# A nanobody against ribosome-binding factor A

The site on ribosome-binding factor A from the Patescibacteria group poses a mixed chemical problem. Greasy side chains lie close to acidic and basic ones, so a binder has to cover nonpolar surface without leaving nearby charges buried and unpaired.

Target sequence: MSKQRHTILTQHLQELAATFVNTQSNKTSLITITNTELAHSLDKIIFYVSVFPETAEGPAIGFLMRKRGECKKYLREKSNINHIPHVEFMIDEGEKSRRRVDELLSE

Starting nanobody: QVQLQESGGGLVQPGGSLRLSCAASGFTVRDAYMRWYRQAPGEEREFVAFIYPSSDITNYADSVKGRFTISRDNGKNTLYLQMNSLKPEDTAVYFCVASPPDSPTSWGQGTQVTVSS

In silico complex, binder last:
């Protein structure tokens, strides 16, 4: 797969996954996809998320882990791809650093 | 109730090794998103490593890759951080952080690691 096709596919899957996650969101915690990594083998995709408030990370990750199969099914239904990677969700630890800088600047 | 007790910190010379332990109760370590963070005096808390629930998937801050190893012993319900090739800049209070699937994120009290010649 070309580098351009890999990037386009990754962005497309991130947009679909963001829509899926948004339909699962509630008022007590906010889950946002902040970065995505698609393995070059195309057998795995990792969606990195931020969770607000941060104290809800455990419940949010637990919830998303239970939804991995449904997310994969959603990606298959909404894309024209025969083989959808195995879906994984992880907390974006780098995004936390960027968010903390923004808080300091807005003081 | 979720309880975390860190141990294994201490004073060590540069190039030395330490193994930190975090004994957990009130939840199953295997099922939780487990992390180590550290905080040096006057600095913000810094991510060190995580281990993913129900798997051996791990990740590390760039500053510790190749030197530190996160692991767990599910039989002892304990999280570990093996720290090798320690440097003075690794001096900090190290925190065990647990995010179980059904509980809020909890922080341990921390254990001091001092790397000094």
């Amino acid at each position: 797969m070309s580098k351009q096709r890999h990037t386009i596919l990754t962005q497309h899957l991130q947009e679909l996954a963001a829509t899926f996650v948004n339909t699962q969101s509630n008022k007590t915690s906010l889950i946002t996809i902040t970065n995505t990594e698609l393995a070059h083998s195309l057998d795995k995709i990792i969606f990195y998320v931020s969770v607000f408030p941060e104290t809800a990370e455990g419940p949010a990750i637990g919830f998303l882990m239970r939804k991995r199969g449904e997310c994969k099914k959603y990606l298959r239904e909404k894309s024209n791809i025969n083989h959808i990677p195995h879906v994984e969700f992880m907390i974006d630890e780098g995004e936390k650093s960027r968010r903390r800088v923004d808080e300091l600047l807005s003081e | 109730q979720v309880q975390l007790q860190e141990s294994g910190g201490g004073l060590v010379q540069p190039g030395g090794s330490l193994r930190l332990s975090c004994a957990a109760s009130g939840f199953t370590v295997r099922d939780a998103y487990m992390r180590w963070y550290r905080q040096a005096p006057g600095e913000e808390r810094e991510f060190v490593a995580f281990i993913y629930p129900s798997s051996d998937i791990t990740n590390y801050a760039d500053s510790v890759k190749g030197r530190f190893t996160i692991s767990r012993d599910n039989g002892k319900n304990t999280l570990y951080l093996q720290m090798n090739s320690l440097k003075p800049e690794d001096t900090a209070v190290y925190f065990c952080v647990a995010s179980p699937p059904d509980s809020p994120t909890s922080w341990g009290q921390g254990t001091q690691v001092t790397v000094s010649s």

Numbering runs sequentially along each chain and follows no antibody scheme. All structures and changes in binding described here are computed, and none comes from a measurement.

At the start, the nanobody's CDR2 rests on target Met65, Phe89 and Met90, its CDR1 reaches target Glu57, Ile91 and Glu93, and its CDR3 meets target Thr55. Framework Tyr37 hydrogen-bonds to target Glu93 and Lys96, and framework Phe47 lies against the same glutamate. Each round makes one or more swaps in the template, the best design so far, and is judged against it.

## The tyrosines and the CDR3 edge

Round 1 is Y33W+T105R. Binder Tyr33, in CDR1, packs against target Ile91 and hydrogen-bonds to Glu93, while binder Thr105, in CDR3, pairs its backbone with that of target Thr55. Predicted affinity falls. The variant has no reliable pose to inspect. Both replacements are bulkier, so crowding is plausible, but either could be responsible.

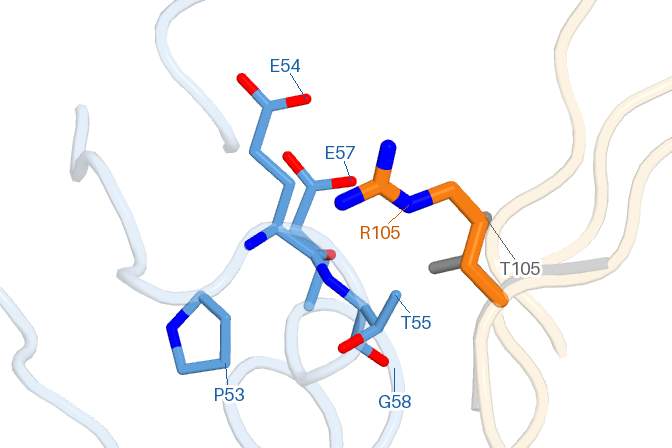
T105R laid onto the template's pose near target Glu54, Thr55 and Glu57, with the old side chain gray, the new one orange and target residues blue. The close-ups each come from a single predicted structure, whose polar contacts are dashed; the text counts only contacts that most of the models share.

Round 2, Y33F+Y52N, changes binder Tyr33 along with CDR2 Tyr52, which lies on target Met65, Phe89 and Met90 and hydrogen-bonds to the Phe89 backbone. The calculation strongly disfavors the pair. No dependable complex emerges. Phenylalanine keeps the ring at 33, whereas asparagine gives up much of the packing surface at 52; that may be the larger loss, though the swaps are not separated.

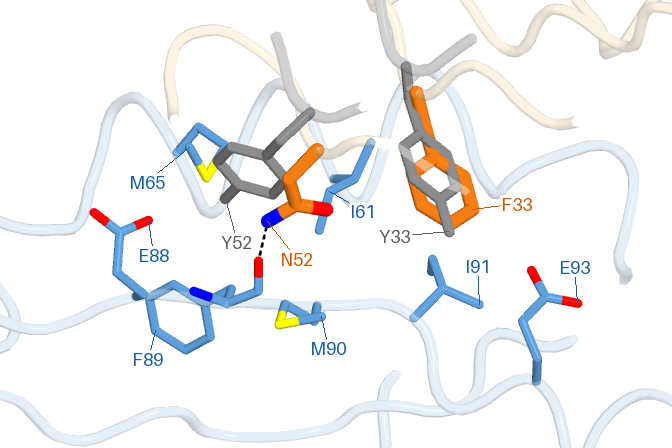
Y33F+Y52N near target Met65, Phe89, Met90, Ile91 and Glu93.

Round 3 makes P100E in CDR3, where the binder's proline only grazes target Gly58 and Pro59. Predicted affinity falls sharply, and the binding mode becomes uncertain. Such light contact does not explain the result. Proline restricts the backbone, so it may be holding the loop in shape.

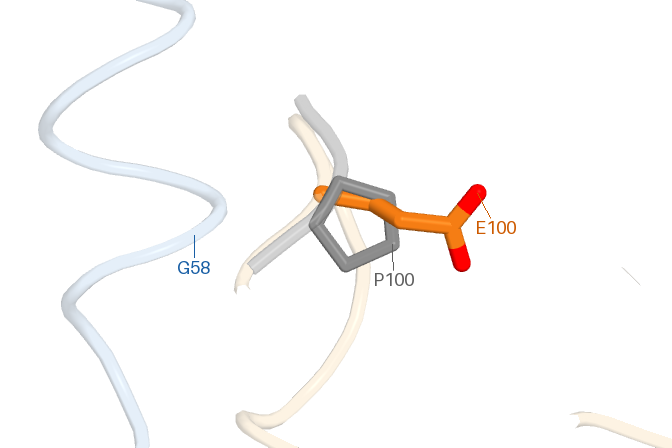
P100E beside target Gly58.

In round 4 the swap is S99K, at a binder serine that brushes target Glu57 and Gly58. It is heavily disfavored by the calculation, which cannot place the nanobody with confidence. A lysine could in principle pair with Glu57, but there may be room here only for a short side chain.

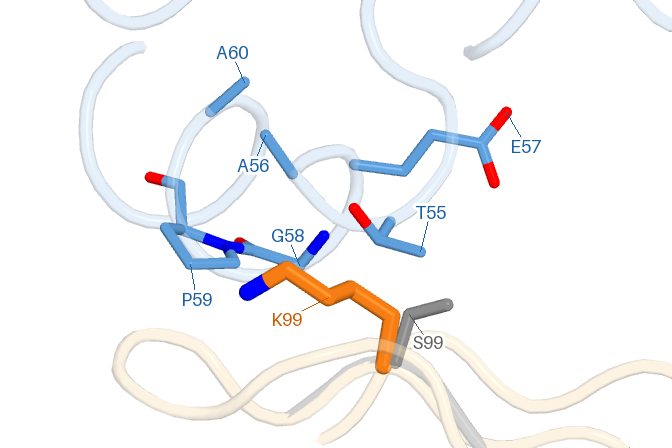
S99K laid onto the template's pose near target Glu57, Gly58 and Pro59.

Round 5 returns to binder Pro100, at the edge of target Gly58 and Pro59, with P100L. Predicted affinity drops steeply, again without a trustworthy pose. Since an acidic and a nonpolar replacement fare alike, the likely cause is the loss of proline's compact, rigid shape.

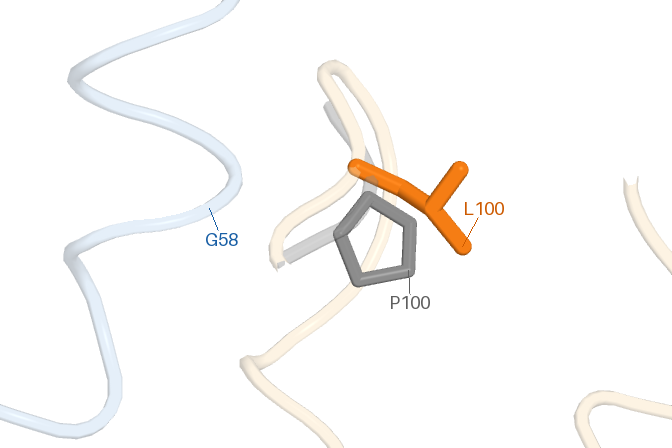
P100L beside target Gly58.

Round 6 combines Y33M+P104R. Binder Tyr33 contacts target Ile91 and Glu93, and CDR3 Pro104 makes glancing contact with target Thr55. The result is a large fall in predicted affinity and an unresolved pose. Trading a flat ring for a flexible chain could weaken packing, and removing the proline could loosen CDR3. The template is still the starting nanobody.

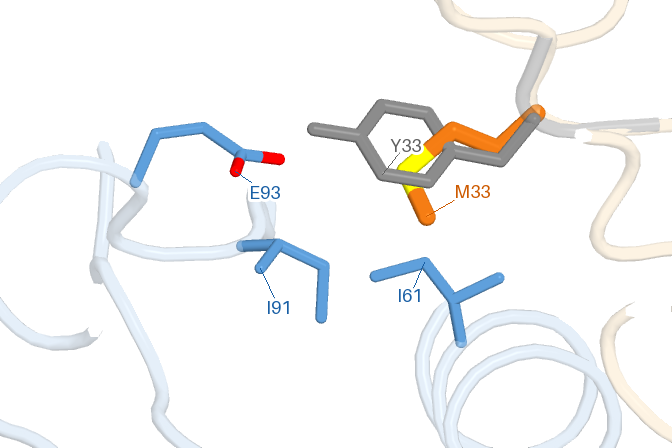
Y33M near target Ile61, Ile91 and Glu93.

## CDR2 and the neighboring loops

Round 7 is F50D+I57S, at CDR2 positions of the binder that both pack against target Met90. Predicted affinity rises, and the variant becomes the template. Ser57 only skims Met90, and Asp50 sits near the like charge of target Glu93, neither an obvious benefit. Meanwhile, binder Tyr52 moves its hydrogen bond from the backbone of target Phe89 to that of Ile91. Smaller neighbors may let the tyrosine settle better against this strand, though neither swap can be credited alone.

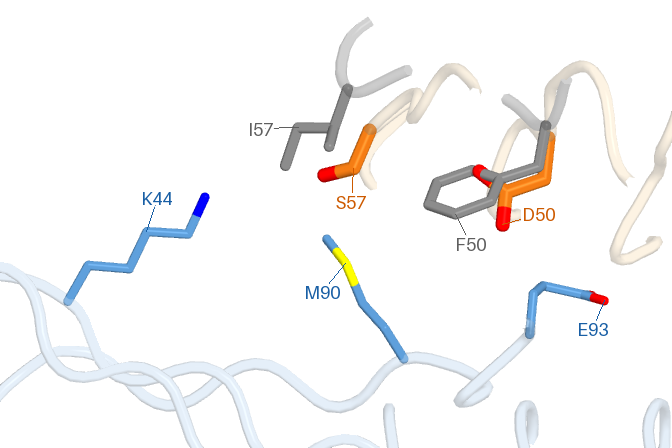
F50D+I57S near target Lys44, Met90 and Glu93.

Round 8 tries P53S+T105S. In the template, binder Pro53 of CDR2 rests on target Ile61 and Met65, and binder Thr105 lies against target Thr55, backbone bonded to backbone. The calculation disfavors this combination. Ser105 preserves those contacts, but Ser53 keeps only a faint touch on Met65, and binder Tyr33 now reaches target Ile61. Lost nonpolar packing at 53 is the likelier cause, although the two swaps are tested only together.

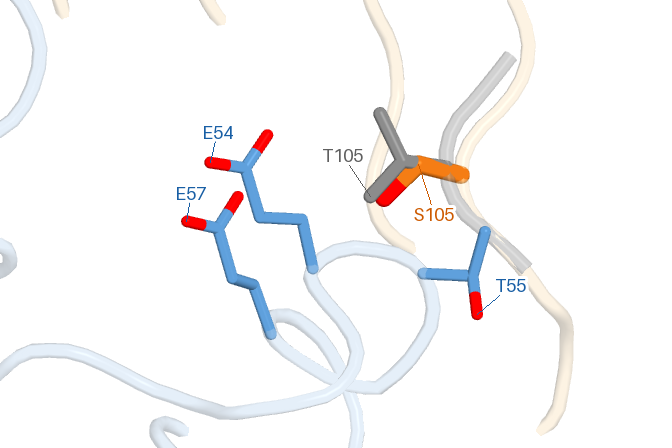
T105S near target Glu54, Thr55 and Glu57.

Round 9 brings Y33T+Y52Q. Binder Tyr33 still meets target Ile91 and Glu93, while binder Tyr52 now covers target Ile61, Met65 and Met90 and bonds to the Ile91 backbone. Predicted affinity falls a long way, with no convincing pose. Threonine and glutamine can form hydrogen bonds, but probably cannot replace the broad faces of aromatic rings.

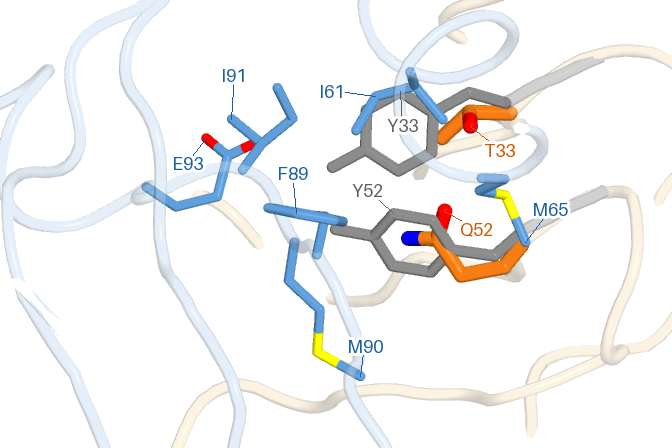
Y33T+Y52Q laid onto the template's pose near target Ile61, Met65, Met90, Ile91 and Glu93.

Round 10 makes P101L, at another CDR3 proline of the binder that lightly touches target Gly58 and Pro59. The swap is strongly disfavored by the calculation, and the complex is poorly defined. The contacts offer little explanation; as at binder position 100, loop shape may be what matters.

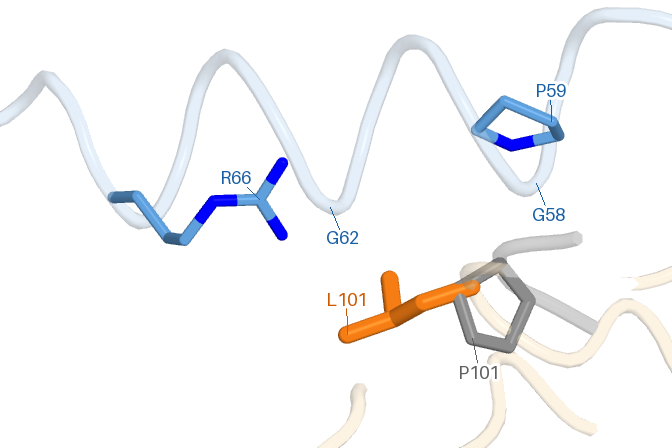
P101L near target Gly58, Pro59, Gly62 and Arg66.

Round 11 tests Y52D alone, replacing the binder ring that spans target Ile61, Met65 and Met90 and bonds to the Ile91 backbone. Predicted affinity falls. The nanobody adopts a different pose, in which Asp52 lies against target Arg66 and forms a salt bridge with it. A short, charged side chain suits the nonpolar patch poorly, and the new ion pair apparently does not repay what the tyrosine supplied.

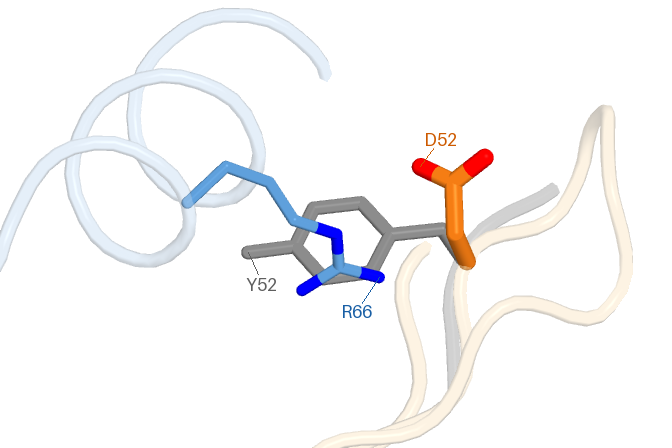
Y52D near target Arg66, with the old binder laid onto the new pose.

Round 12, Y33P+Y52G, changes the binder tyrosines that together cover target Ile61, Met65, Met90 and Ile91. Predicted affinity falls greatly, and no credible pose remains. Both rings are gone, and proline and glycine may also distort the local backbone.

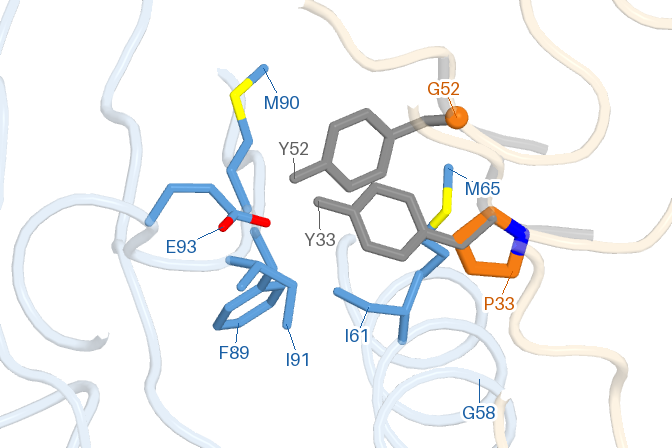
Y33P+Y52G laid onto the template's pose near target Ile61, Met65, Met90, Ile91 and Glu93.

## The charged cluster and the rim

Round 13 is R35I. Binder Arg35, in CDR1, forms salt bridges with target Glu57 and Glu93, though it also lies near the positive Lys96. The calculation disfavors the swap by a wide margin and yields no settled pose. Isoleucine removes the repulsion from Lys96, but presumably leaves the glutamates without their positive partner.

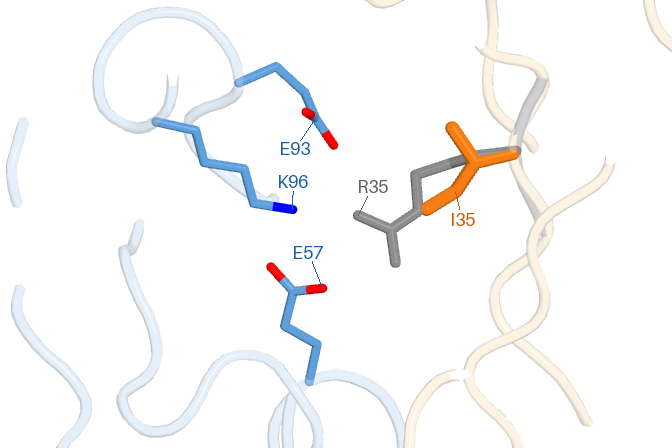
R35I laid onto the template's pose near target Glu57, Glu93 and Lys96.

Round 14 makes S54G in CDR2, where the binder's serine just reaches target Met65. The calculation favors it, and Gly54 joins the template. The glycine has no persistent target contact, and binder Tyr33 loses its hydrogen bond to target Glu93, so the contacts do not account for the gain. Glycine may let the turn after binder Pro53 relax. The Tyr33 hydrogen bond, for its part, appears dispensable.

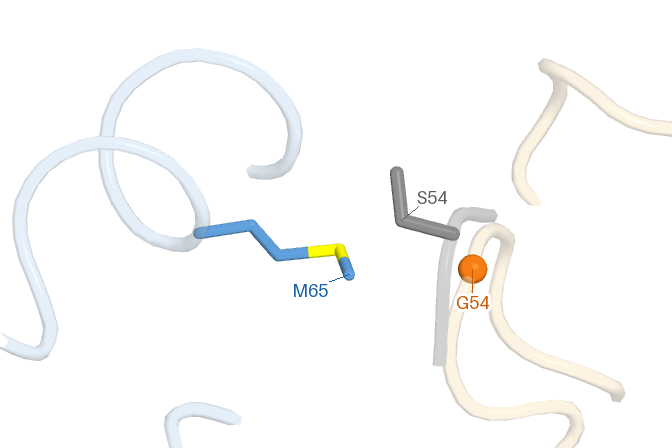
S54G beside target Met65.

Round 15 pairs R35T+N59V. Binder Arg35 bridges target Glu57 and Glu93, and CDR2 Asn59 makes marginal contact with target Met90. Predicted affinity drops markedly, leaving the pose in doubt. Threonine is polar but short and uncharged, so lost salt bridges could explain this as they could round 13. The effect of Val59 cannot be separated.

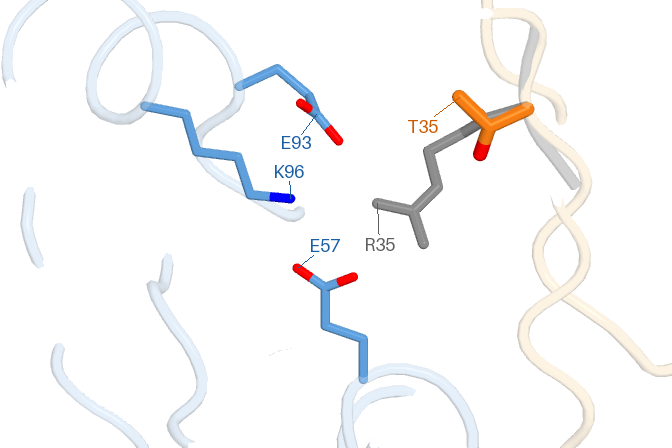
R35T laid onto the template's pose near target Glu57, Glu93 and Lys96.

Round 16 is V29L+T105N. Binder Val29, in CDR1, has no lasting contact with the target, while binder Thr105 packs against target Thr55 and hydrogen-bonds to its backbone. Predicted affinity rises, and both swaps enter the template. Leu29 also makes no stable contact. Asn105 keeps the packing and backbone pairing with Thr55 and adds hydrogen bonds to target Glu57 and the Glu54 backbone. Its amide seems well matched to this polar loop, though Leu29 could contribute from within the nanobody.

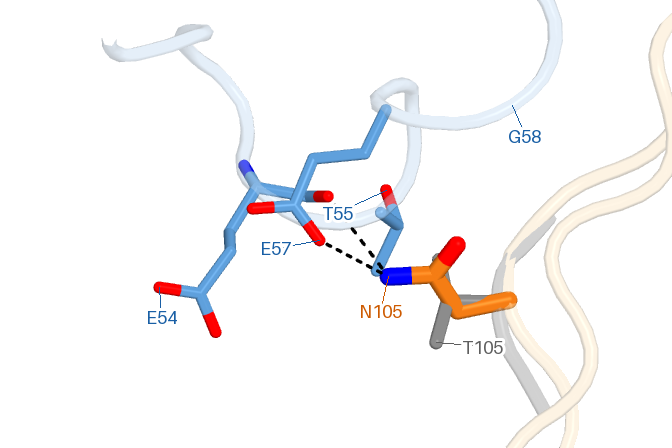
T105N near target Glu54, Thr55 and Glu57.

Round 17 tries R35Y+P101F, changing the binder arginine that pairs with target Glu57 and Glu93 and the binder proline beside target Gly58 and Pro59. The combination is strongly disfavored by the calculation, and its placement is unreliable. Tyrosine lacks the positive charge, and phenylalanine lacks proline's backbone restraint. Earlier single swaps at each position suggest that either loss could suffice.

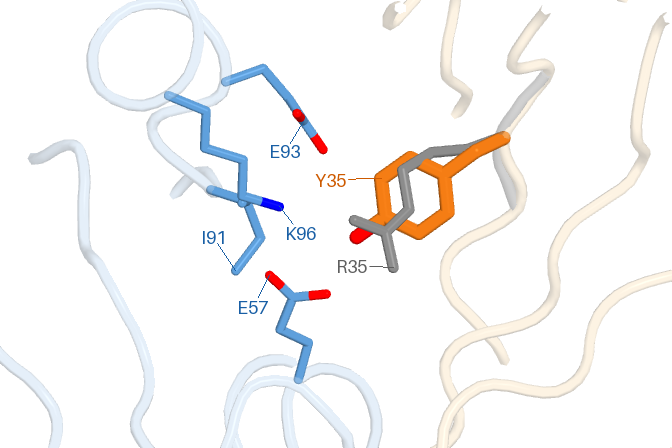
R35Y laid onto the template's pose near target Glu57, Ile91, Glu93 and Lys96.

## The resulting interface

The best design is the template from round 16, carrying V29L+F50D+S54G+I57S+T105N. Its predicted affinity is far above that of the starting nanobody, and its interface is modelled with confidence.

Final nanobody: QVQLQESGGGLVQPGGSLRLSCAASGFTLRDAYMRWYRQAPGEEREFVADIYPGSDSTNYADSVKGRFTISRDNGKNTLYLQMNSLKPEDTAVYFCVASPPDSPNSWGQGTQVTVSS

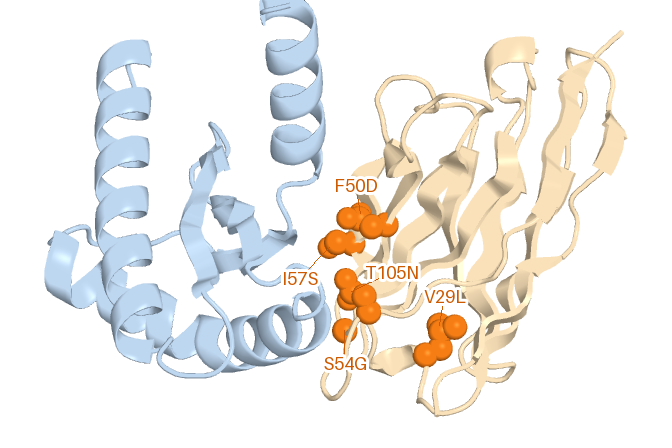
The whole final complex, with the target pale blue, the binder pale orange and the side chains that differ from the start as orange spheres.

The predictions favor a binder that covers the target's nonpolar patch with rings: Tyr33 on target Ile91, Pro53 on target Ile61 and Met65, and Tyr52 on target Ile61 and Met90, with a hydrogen bond to the Ile91 backbone. Tyr52 has the most direct support, since the other two are changed only in combinations.

At the charged cluster, they favor a long, positive side chain, binder Arg35, between target Glu57 and Glu93. In the final model, framework Tyr37 and Phe47 also engage that Glu93, and framework Glu44 forms a salt bridge with target Arg100, though these positions go untested. Along the loop around target Thr55, a modest polar side chain such as binder Asn105 appears suitable.

Smaller residues are favored in CDR2, with Asp50 and Ser57 as a pair and glycine at 54. The swaps to avoid, by these predictions, are those that remove the binder's Tyr52 ring, neutralize position 35, put a long side chain at 99 or replace Pro100 or Pro101, even though those prolines hardly contact the target.